# Nanobody replacements against a RelE-family toxin

The target is the RelE-family toxin component of an Abiotrophia toxin-antitoxin system.

Target sequence: MTYSYEFTQKAEEDLEVILDYLTKELKNQQAAKKFLDALHECLKNLLVFPESGERVRNPYLPALGIRRKIIGHYIIYYAPYPKERKLRIIRLGHGLQDQAHLFMDLKSH

Starting nanobody, numbered sequentially rather than by an antibody scheme: QLQLVESGGGLVQAGGSMRLSCAASRNIKGMVVGWHRQAPGKQRELVAKIFYDVIEYADSVKGRFTISRDNTKNTVYLQMNSLKVEDTAVYYCAASSFYGIKVYWGQGTQVTVSS

This is the structural model for those sequences.
């Protein structure tokens, strides 16, 4: 394995929000564990196949190379950086969320 | 560089309780933090781990041990109740990023449960 991954601060916040919802509002530890297992497996596969995710085709985003993978009801948004051999996890979203809203903060940072 | 320091171990009678603490040298929010133990002549085994509020326990300690964290103190706790002689071991705190290869270990604290 030559790639590593990192989460942006926004992606870490997204993850916390998802886990808080599953554990605190739904009080469903099993669903949270299932989600984390699926996320872990997805990230493991992306380290081997970094460009396997579907390209994000939202016209609000400049061509940042952002790709996505579906994990149950959630979507992971990431960008591969081949020169650095890194995957940057940009955001985690729910499948019904507006994609443009998720990416607006990236340009200001 | 993350340093972990365990405390709270010692001698306790079977049926008793003990709380272990793992103090981290920096913020551990967003890390997987857990307790492992190693009894003499045995392999180190997972006891409990916590990531945000998602918790996992080894079957042998379910219902008796409780893991918790206080991110304002960068500290993770293991409350051990209804202790058994079989719980005698060196207990180690461990931390890693969610899918990190690097695992940070503490030096360990001895827990001895006497009959």
């Amino acid at each position: 394995m030559t790639y590593s991954y990192e989460f942006t601060q926004k992606a870490e916040e997204d993850l916390e929000v998802i886990l808080d919802y599953l554990t605190k509002e739904l009080k469903n530890q099993q669903a949270a564990k299932k989600f984390l297992d699926a996320l872990h497996e997805c990230l493991k596969n992306l380290l081997v196949f970094p460009e396997s995710g579907e390209r994000v085709r939202n016209p609000y985003l400049p061509a940042l190379g952002i790709r996505r993978k579906i994990i149950g009801h959630y979507i992971i948004y990431y960008a591969p950086y081949p020169k650095e051999r890194k995957l940057r996890i940009i955001r985690l979203g729910h499948g019904l969320q507006d994609q443009a809203h998720l990416f607006m903060d990236l340009k200001s940072h | 560089q993350l340093q972990l320091v365990e405390s709270g171990g010692g001698l306790v009678q079977a049926g008793g309780s003990m709380r272990l603490s793992c103090a981290a040298s920096r913020n551990i929010k967003g890390m997987v933090v857990g307790w492992h133990r190693q009894a003499p002549g045995k392999q180190r085994e997972l006891v409990a781990k916590i990531f945000y509020d998602v918790i996992e326990y080894a079957d042998s300690v379910k219902g008796r041990f409780t893991i918790s964290r206080d991110n304002t103190k960068n500290t993770v706790y293991l409350q051990m109740n209804s202790l058994k002689v079989e719980d005698t071991a060196v207990y180690y705190c461990a931390a890693s990023s969610f899918y990190g290869i690097k695992v940070y270990w503490g030096q360990g604290t001895q827990v001895t449960v006497s009959s």

All structures and binding changes here are computed predictions, not measurements.

## Round 1: p.Lys29Tyr + p.Asp53Ser + p.Val54Ser

The starting nanobody is our template, the best design so far. Its CDR1 Lys29 forms a salt bridge with target Glu16. In CDR2, Asp53 pairs with target Lys24 near like-charged Asp20, and Val54 touches target Lys33 and Leu36. What is the predicted effect of these replacements on binding?

Strongly negative. No reliable pose emerges, so the responsible replacement is unclear.

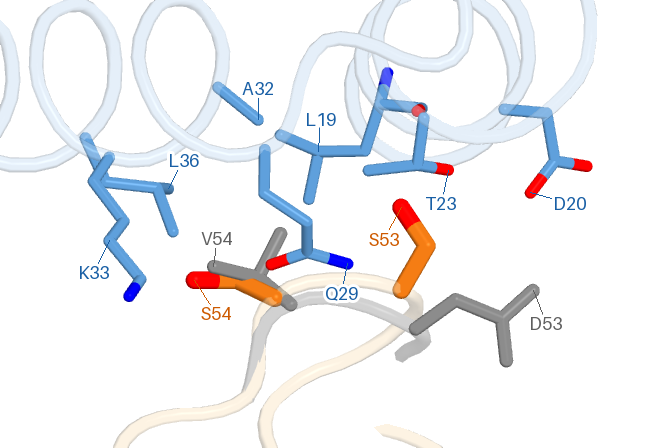
Replacements p.Val54Ser + p.Asp53Ser are laid onto the template's pose, with old side chains gray, new ones orange, and target residues including Asp20, Lys33 and Leu36 blue. Each close-up shows one of several predicted models, with close polar atoms joined by dashes; the description keeps to bonds found in a majority of the models.

## Round 2: p.Phe51Leu + p.Tyr52Phe + p.Tyr99Leu

Binder Phe51 rests against target Leu15, Leu19 and Leu36, and its neighbor Tyr52 against target Glu16 and Leu19. In CDR3, Tyr99 touches target Tyr5. Do these replacements strengthen predicted binding?

No, it weakens sharply. The variant cannot be placed with confidence, leaving no contacts to interpret.

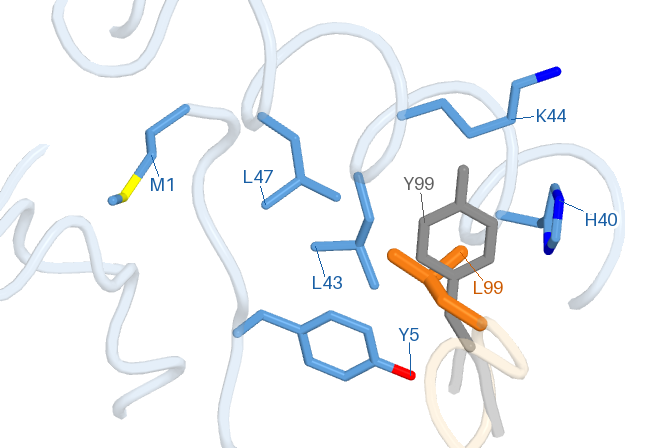
Replacement p.Tyr99Leu is shown with target Tyr5, His40, Leu43 and Leu47.

## Round 3: p.Phe98Ser

The binder's CDR3 Phe98 lies against the target's helical residues Leu36, Leu39, His40 and Leu43. How does binding shift, if at all, with serine here?

It shifts far downward in the prediction, and the pose is uncertain. Small, polar serine probably leaves this largely hydrophobic patch unfilled.

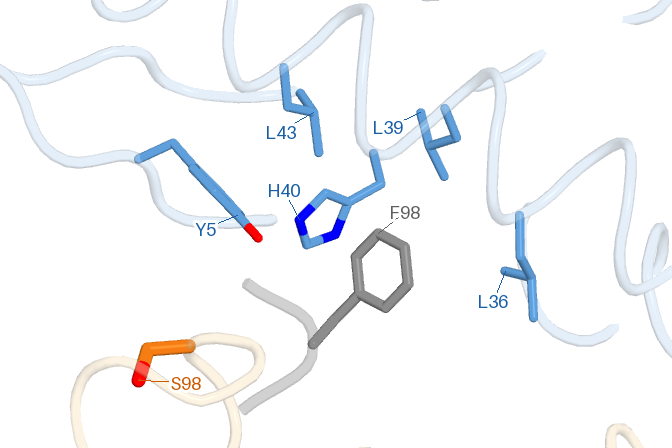
Replacement p.Phe98Ser is laid onto the template's pose beside target Leu36, Leu39, His40 and Leu43.

## Round 4: p.Tyr99Leu

Binder Tyr99 touches Tyr5, on a target strand, and shares a backbone hydrogen bond with it. How does leucine alone change affinity?

It is predicted to raise it greatly, and this variant becomes the template. Leu99 keeps both interactions and reaches target His40, Leu43 and Leu47, while binder Ser97, Phe98 and Ile101 gain contacts with target Tyr5. Leucine seems to fit between strand and helix, settling the loop. Round 2's loss therefore likely involves its CDR2 replacements.

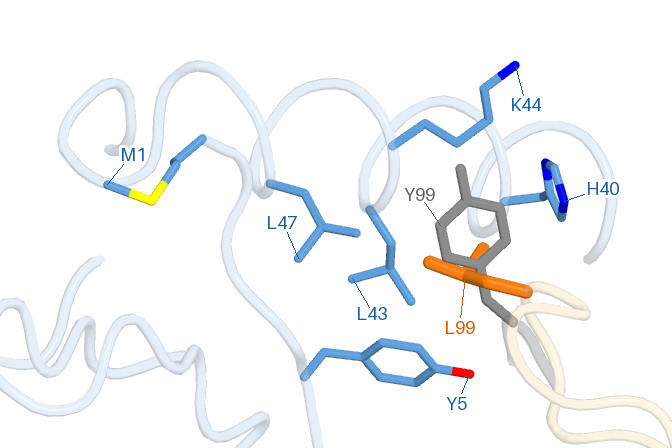
Replacement p.Tyr99Leu appears among target Tyr5, His40, Leu43 and Leu47.

## Round 5: p.Phe51Leu + p.Tyr52Phe + p.Phe98Gly

Binder Phe51 and Tyr52 both touch target Leu15 and Leu19, while binder Phe98 covers the patch around target Leu39. Is this version a better binder than the template?

No, it is predicted to be much poorer, with no dependable pose. Losing the Phe98 ring could suffice, given round 3, but the effects cannot be separated.

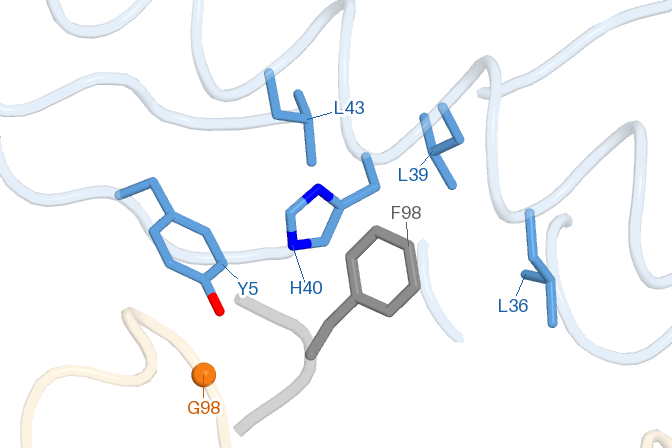
Replacement p.Phe98Gly is laid onto the template's pose near target Tyr5, Leu39 and Leu43.

## Round 6: p.Phe51Tyr

Tyrosine adds a hydroxyl to binder Phe51, whose ring meets target Leu15, Leu19 and Leu36. What is the predicted effect on binding?

Neutral. The template stays. Tyr51 retains target Leu15 and Leu36 but loses Leu19, suggesting that the preserved ring does most of the work.

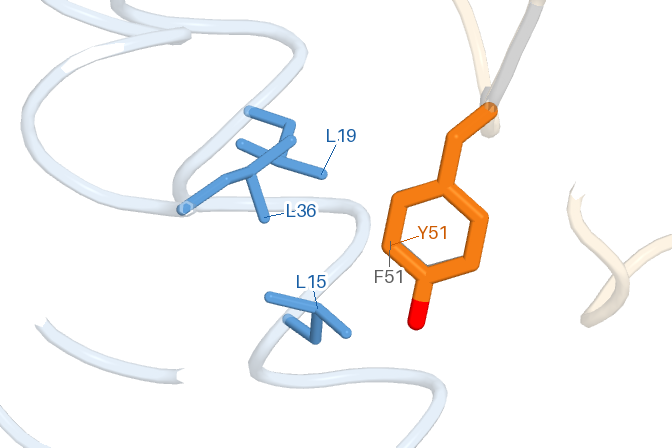
Replacement p.Phe51Tyr is shown with target Leu15, Leu19 and Leu36.

## Round 7: p.Val54Leu + p.Ile55Arg + p.Ile101Tyr

In the binder, Val54 touches target Lys33 and Leu36, Ile55 makes a backbone hydrogen bond with target Gln29, and Ile101 leans on target Tyr5. Do larger side chains bring stronger binding?

No, modelled binding weakens greatly. Crowding is possible, but no trustworthy pose is available to show it.

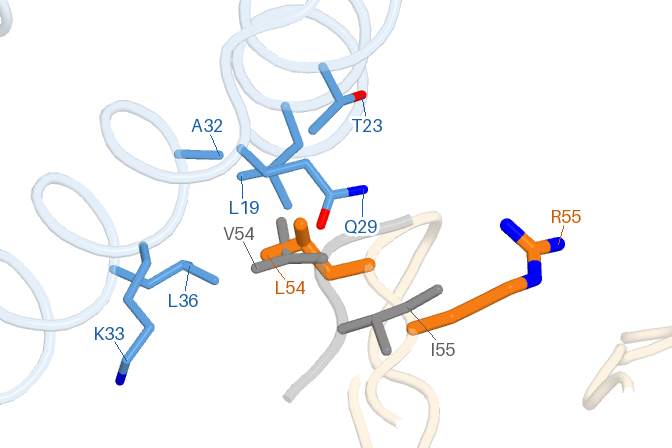
Replacements p.Val54Leu + p.Ile55Arg appear with target Gln29, Lys33 and Leu36.

## Round 8: p.Tyr52Asn + p.Ile55Thr + p.Leu99Tyr

Binder Tyr52 covers target Leu15, Glu16 and Leu19, binder Ile55 bonds to target Gln29, and binder Leu99 spans target Tyr5 and the nearby helix. Which way does predicted binding shift?

Steeply downward, with no convincing pose. Reversing round 4 probably contributes, though the other replacements may also cost something.

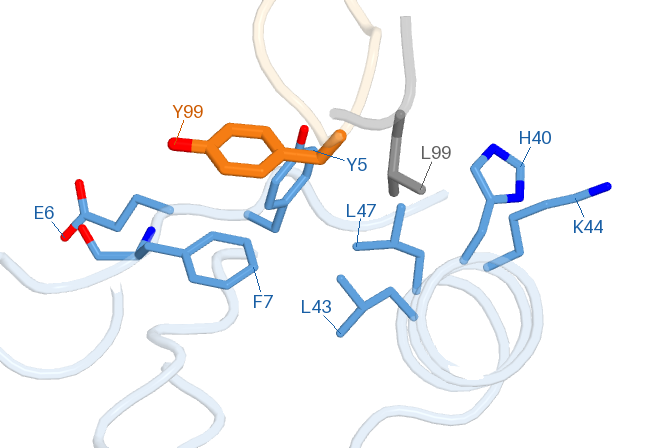
Replacement p.Leu99Tyr is laid onto the template's pose among target Tyr5, His40, Leu43 and Leu47.

## Round 9: p.Phe98Leu

Binder Phe98 contacts target Leu36, Leu39, His40 and Leu43, with a backbone hydrogen bond to Tyr5. How does leucine, also hydrophobic, change affinity?

It is expected to lower it. Leu98 keeps only target Leu39, and binder Ile101 loses target Tyr5. Hydrophobicity alone seems insufficient without the ring's breadth.

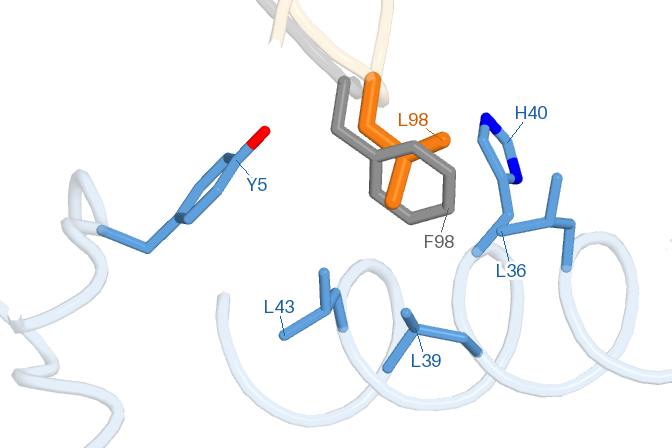
Replacement p.Phe98Leu is shown with target Leu36, Leu39, His40 and Leu43.

## Round 10: p.Ile55Val + p.Ser97Arg + p.Leu99Trp

Binder Ile55 and Ser97 hydrogen-bond to target Gln29 and Tyr5 respectively, and binder Leu99 touches target Tyr5, His40, Leu43 and Leu47. Does this version outdo the template?

No, it is a poorer predicted binder. Val55 keeps its backbone bond, and Arg97 forms a salt bridge with target Glu12. Trp99 meets target Tyr5, Phe7 and Glu12 but leaves the helix leucine reached, while binder Phe98 and Ile101 lose contacts. The new salt bridge apparently cannot offset the disturbed loop.

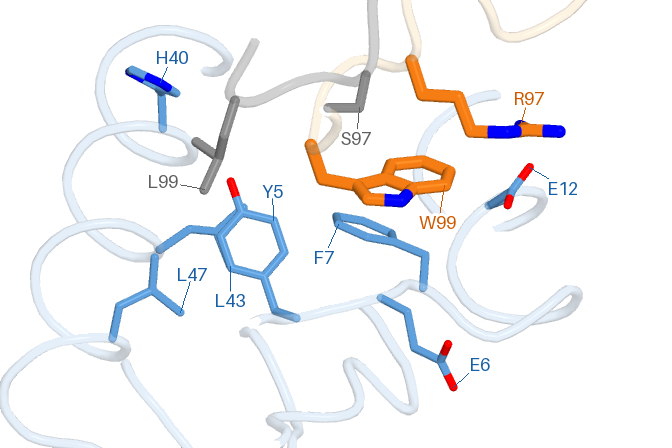
Replacements p.Leu99Trp + p.Ser97Arg appear with target Tyr5, Phe7 and Glu12.

## Round 11: p.Phe51Met + p.Glu56Ala + p.Phe98Arg

Binder Phe51 and Phe98 cover target leucines, and CDR2 Glu56 forms a salt bridge with target Lys33. What is the computed effect on binding?

Heavily negative, and the pose is unresolved. Charged arginine probably suits the hydrophobic patch poorly, although its share is not isolated.

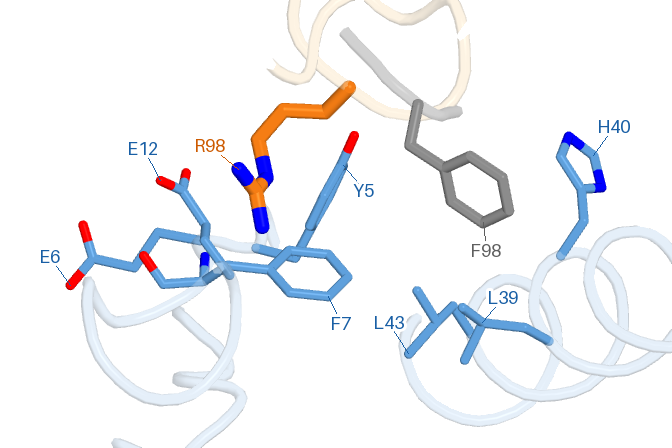
Replacement p.Phe98Arg is laid onto the template's pose near target Phe7, Leu39 and Leu43.

## Round 12: p.Leu99Ile

Binder Leu99 nestles among target Tyr5, His40, Leu43 and Leu47. Does its isomer bring stronger binding?

No, predicted binding weakens. Ile99 keeps the same partners, but binder Ser97 and Ile101 lose their contacts with target Tyr5. Branching closer to the backbone may nudge these neighbors away.

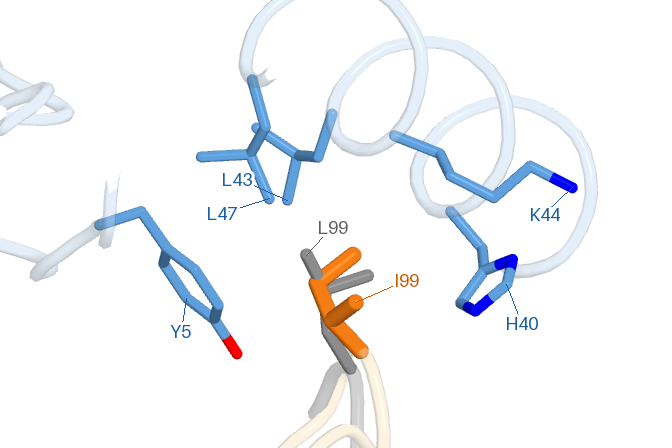
Replacement p.Leu99Ile is shown with target Tyr5, His40, Leu43 and Leu47.

## Round 13: p.Phe51Met

Binder Phe51 bridges target Leu15, Leu19 and Leu36. How does binding shift, if at all, with methionine?

Far downward, the prediction says. Met51 reaches only target Leu36, and binder Ser97, Phe98 and Ile101 lose interactions with target Tyr5. A rigid ring here may help position CDR3 as well.

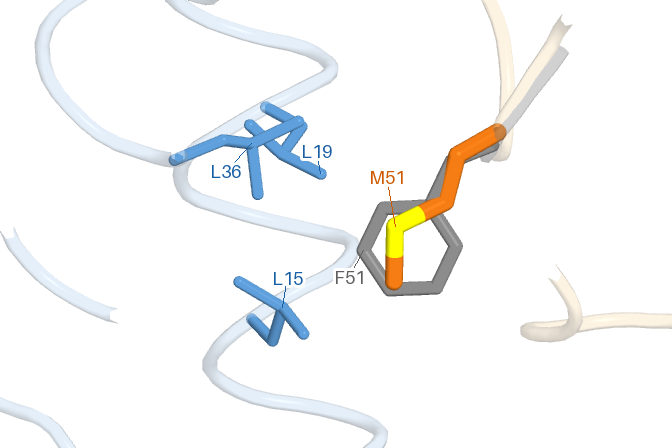
Replacement p.Phe51Met appears beside target Leu15, Leu19 and Leu36.

## Round 14: p.Tyr52Leu

Binder Tyr52 lies along a target helix at Leu15, Glu16 and Leu19. How does leucine change affinity?

It lowers predicted affinity severely. Without a credible pose the reason is uncertain, but leucine may lack the flat surface needed here.

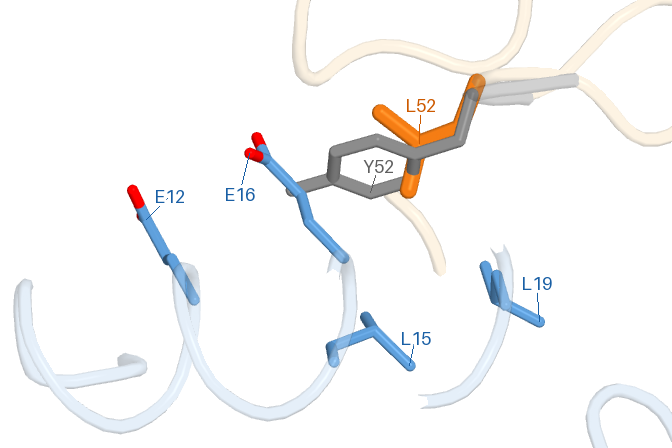
Replacement p.Tyr52Leu is shown with target Glu12, Leu15, Glu16 and Leu19.

## Round 15: p.Ser97Arg + p.Phe98Thr + p.Leu99Ser

These binder residues all hydrogen-bond to target Tyr5, and Phe98 and Leu99 also cover target His40 and Leu43. Is this version the better binder?

No, it is modelled as far poorer and cannot be reliably placed. Shrinking both hydrophobic side chains to polar ones probably removes much of CDR3's grip.

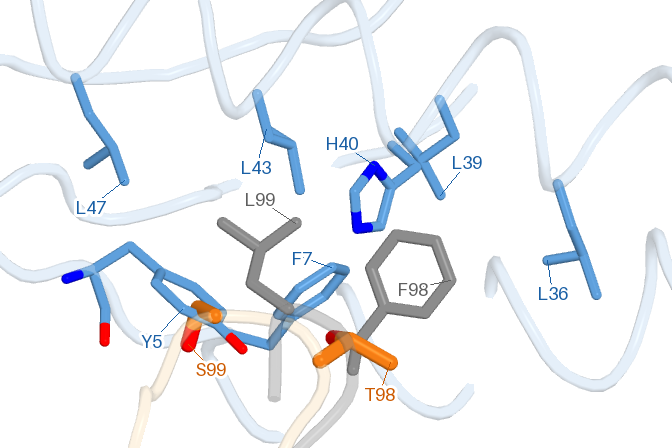
Replacements p.Phe98Thr + p.Leu99Ser are laid onto the template's pose near target Tyr5, His40 and Leu43.

## Round 16: p.Asp53Ser

Binder Asp53 has a salt bridge to target Lys24 and a backbone hydrogen bond to Gln29, but sits near the target's negative Asp20. What is serine's predicted effect on binding?

Positive. This variant becomes the template. Ser53 gives up the salt bridge, keeps target Gln29, touches Thr23, and hydrogen-bonds to target Asp20, Thr23 and the Leu19 backbone. Trading repulsion for hydrogen bonds likely explains the gain, which round 1's combination did not reveal.

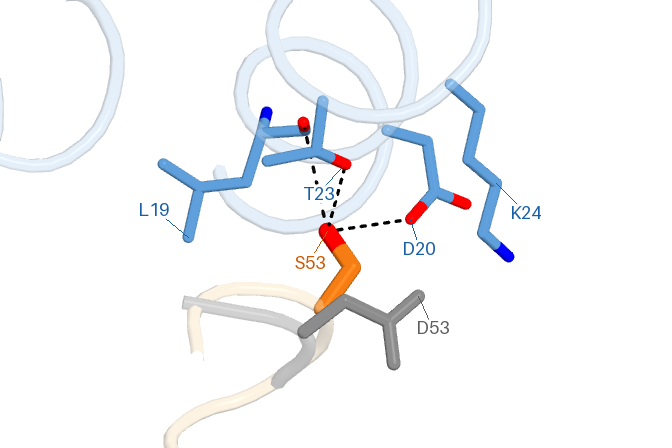
Replacement p.Asp53Ser appears with target Leu19, Asp20, Thr23 and Lys24.

## Round 17: p.Phe51Tyr + p.Ser97Asp + p.Ile101Leu

Binder Phe51 contacts target Leu15, Leu19 and Leu36. Binder Ser97 hydrogen-bonds to target Tyr5, which binder Ile101 now only grazes. Do these replacements bring stronger binding?

Yes, stronger binding is predicted, and all are kept. Tyr51 retains the leucine contacts, Asp97 keeps the hydrogen bond, and both Asp97 and Leu101 press against target Tyr5. Binder Phe98 also reaches target Phe7. Since p.Phe51Tyr alone is neutral on an earlier template, a snugger CDR3 is a plausible cause, but no single replacement can be credited.

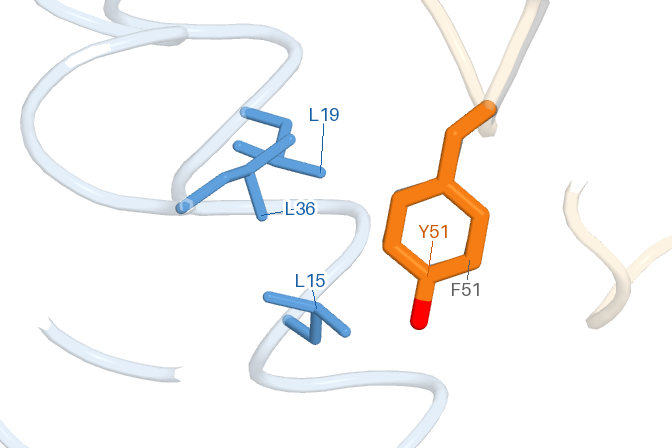
Replacement p.Phe51Tyr is shown beside target Leu15, Leu19 and Leu36.

## What this target wants from a binder

The best design carries p.Phe51Tyr + p.Asp53Ser + p.Ser97Asp + p.Tyr99Leu + p.Ile101Leu. Its interface is confidently modelled, and its predicted binding is far better than the starting nanobody's.

Final sequence: QLQLVESGGGLVQAGGSMRLSCAASRNIKGMVVGWHRQAPGKQRELVAKIYYSVIEYADSVKGRFTISRDNTKNTVYLQMNSLKVEDTAVYYCAASDFLGLKVYWGQGTQVTVSS

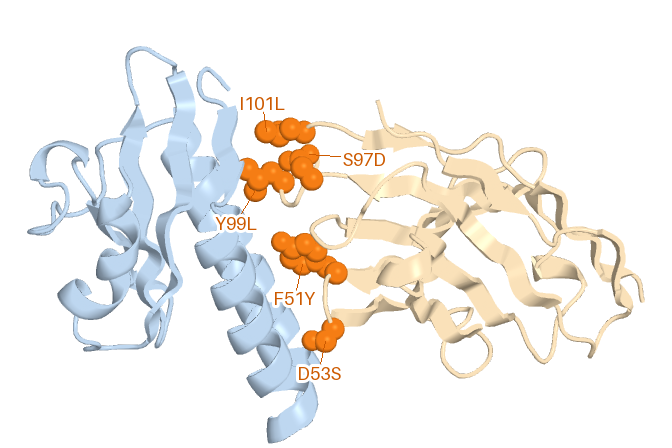
The whole final complex shows the target in pale blue, the binder in pale orange, and side chains differing from the start as orange spheres.

The predictions favor closely fitted hydrophobic side chains over the target's leucine-rich helices. In CDR2, that means phenylalanine or tyrosine at 51 and tyrosine at 52. In CDR3, it means phenylalanine at 98 and leucine at 99, with Asp97 and Leu101, tested only in combination, helping to surround target Tyr5. At binder position 53, small, neutral serine suits the polar edge around target Asp20 and Thr23.

The predictions disfavor giving up the rings at binder positions 51, 52 and 98, placing tyrosine or isoleucine at 99, and setting a negative charge beside target Asp20. Shape appears to matter alongside hydrophobicity, since even an isomer that keeps its own contacts can cost its neighbors theirs.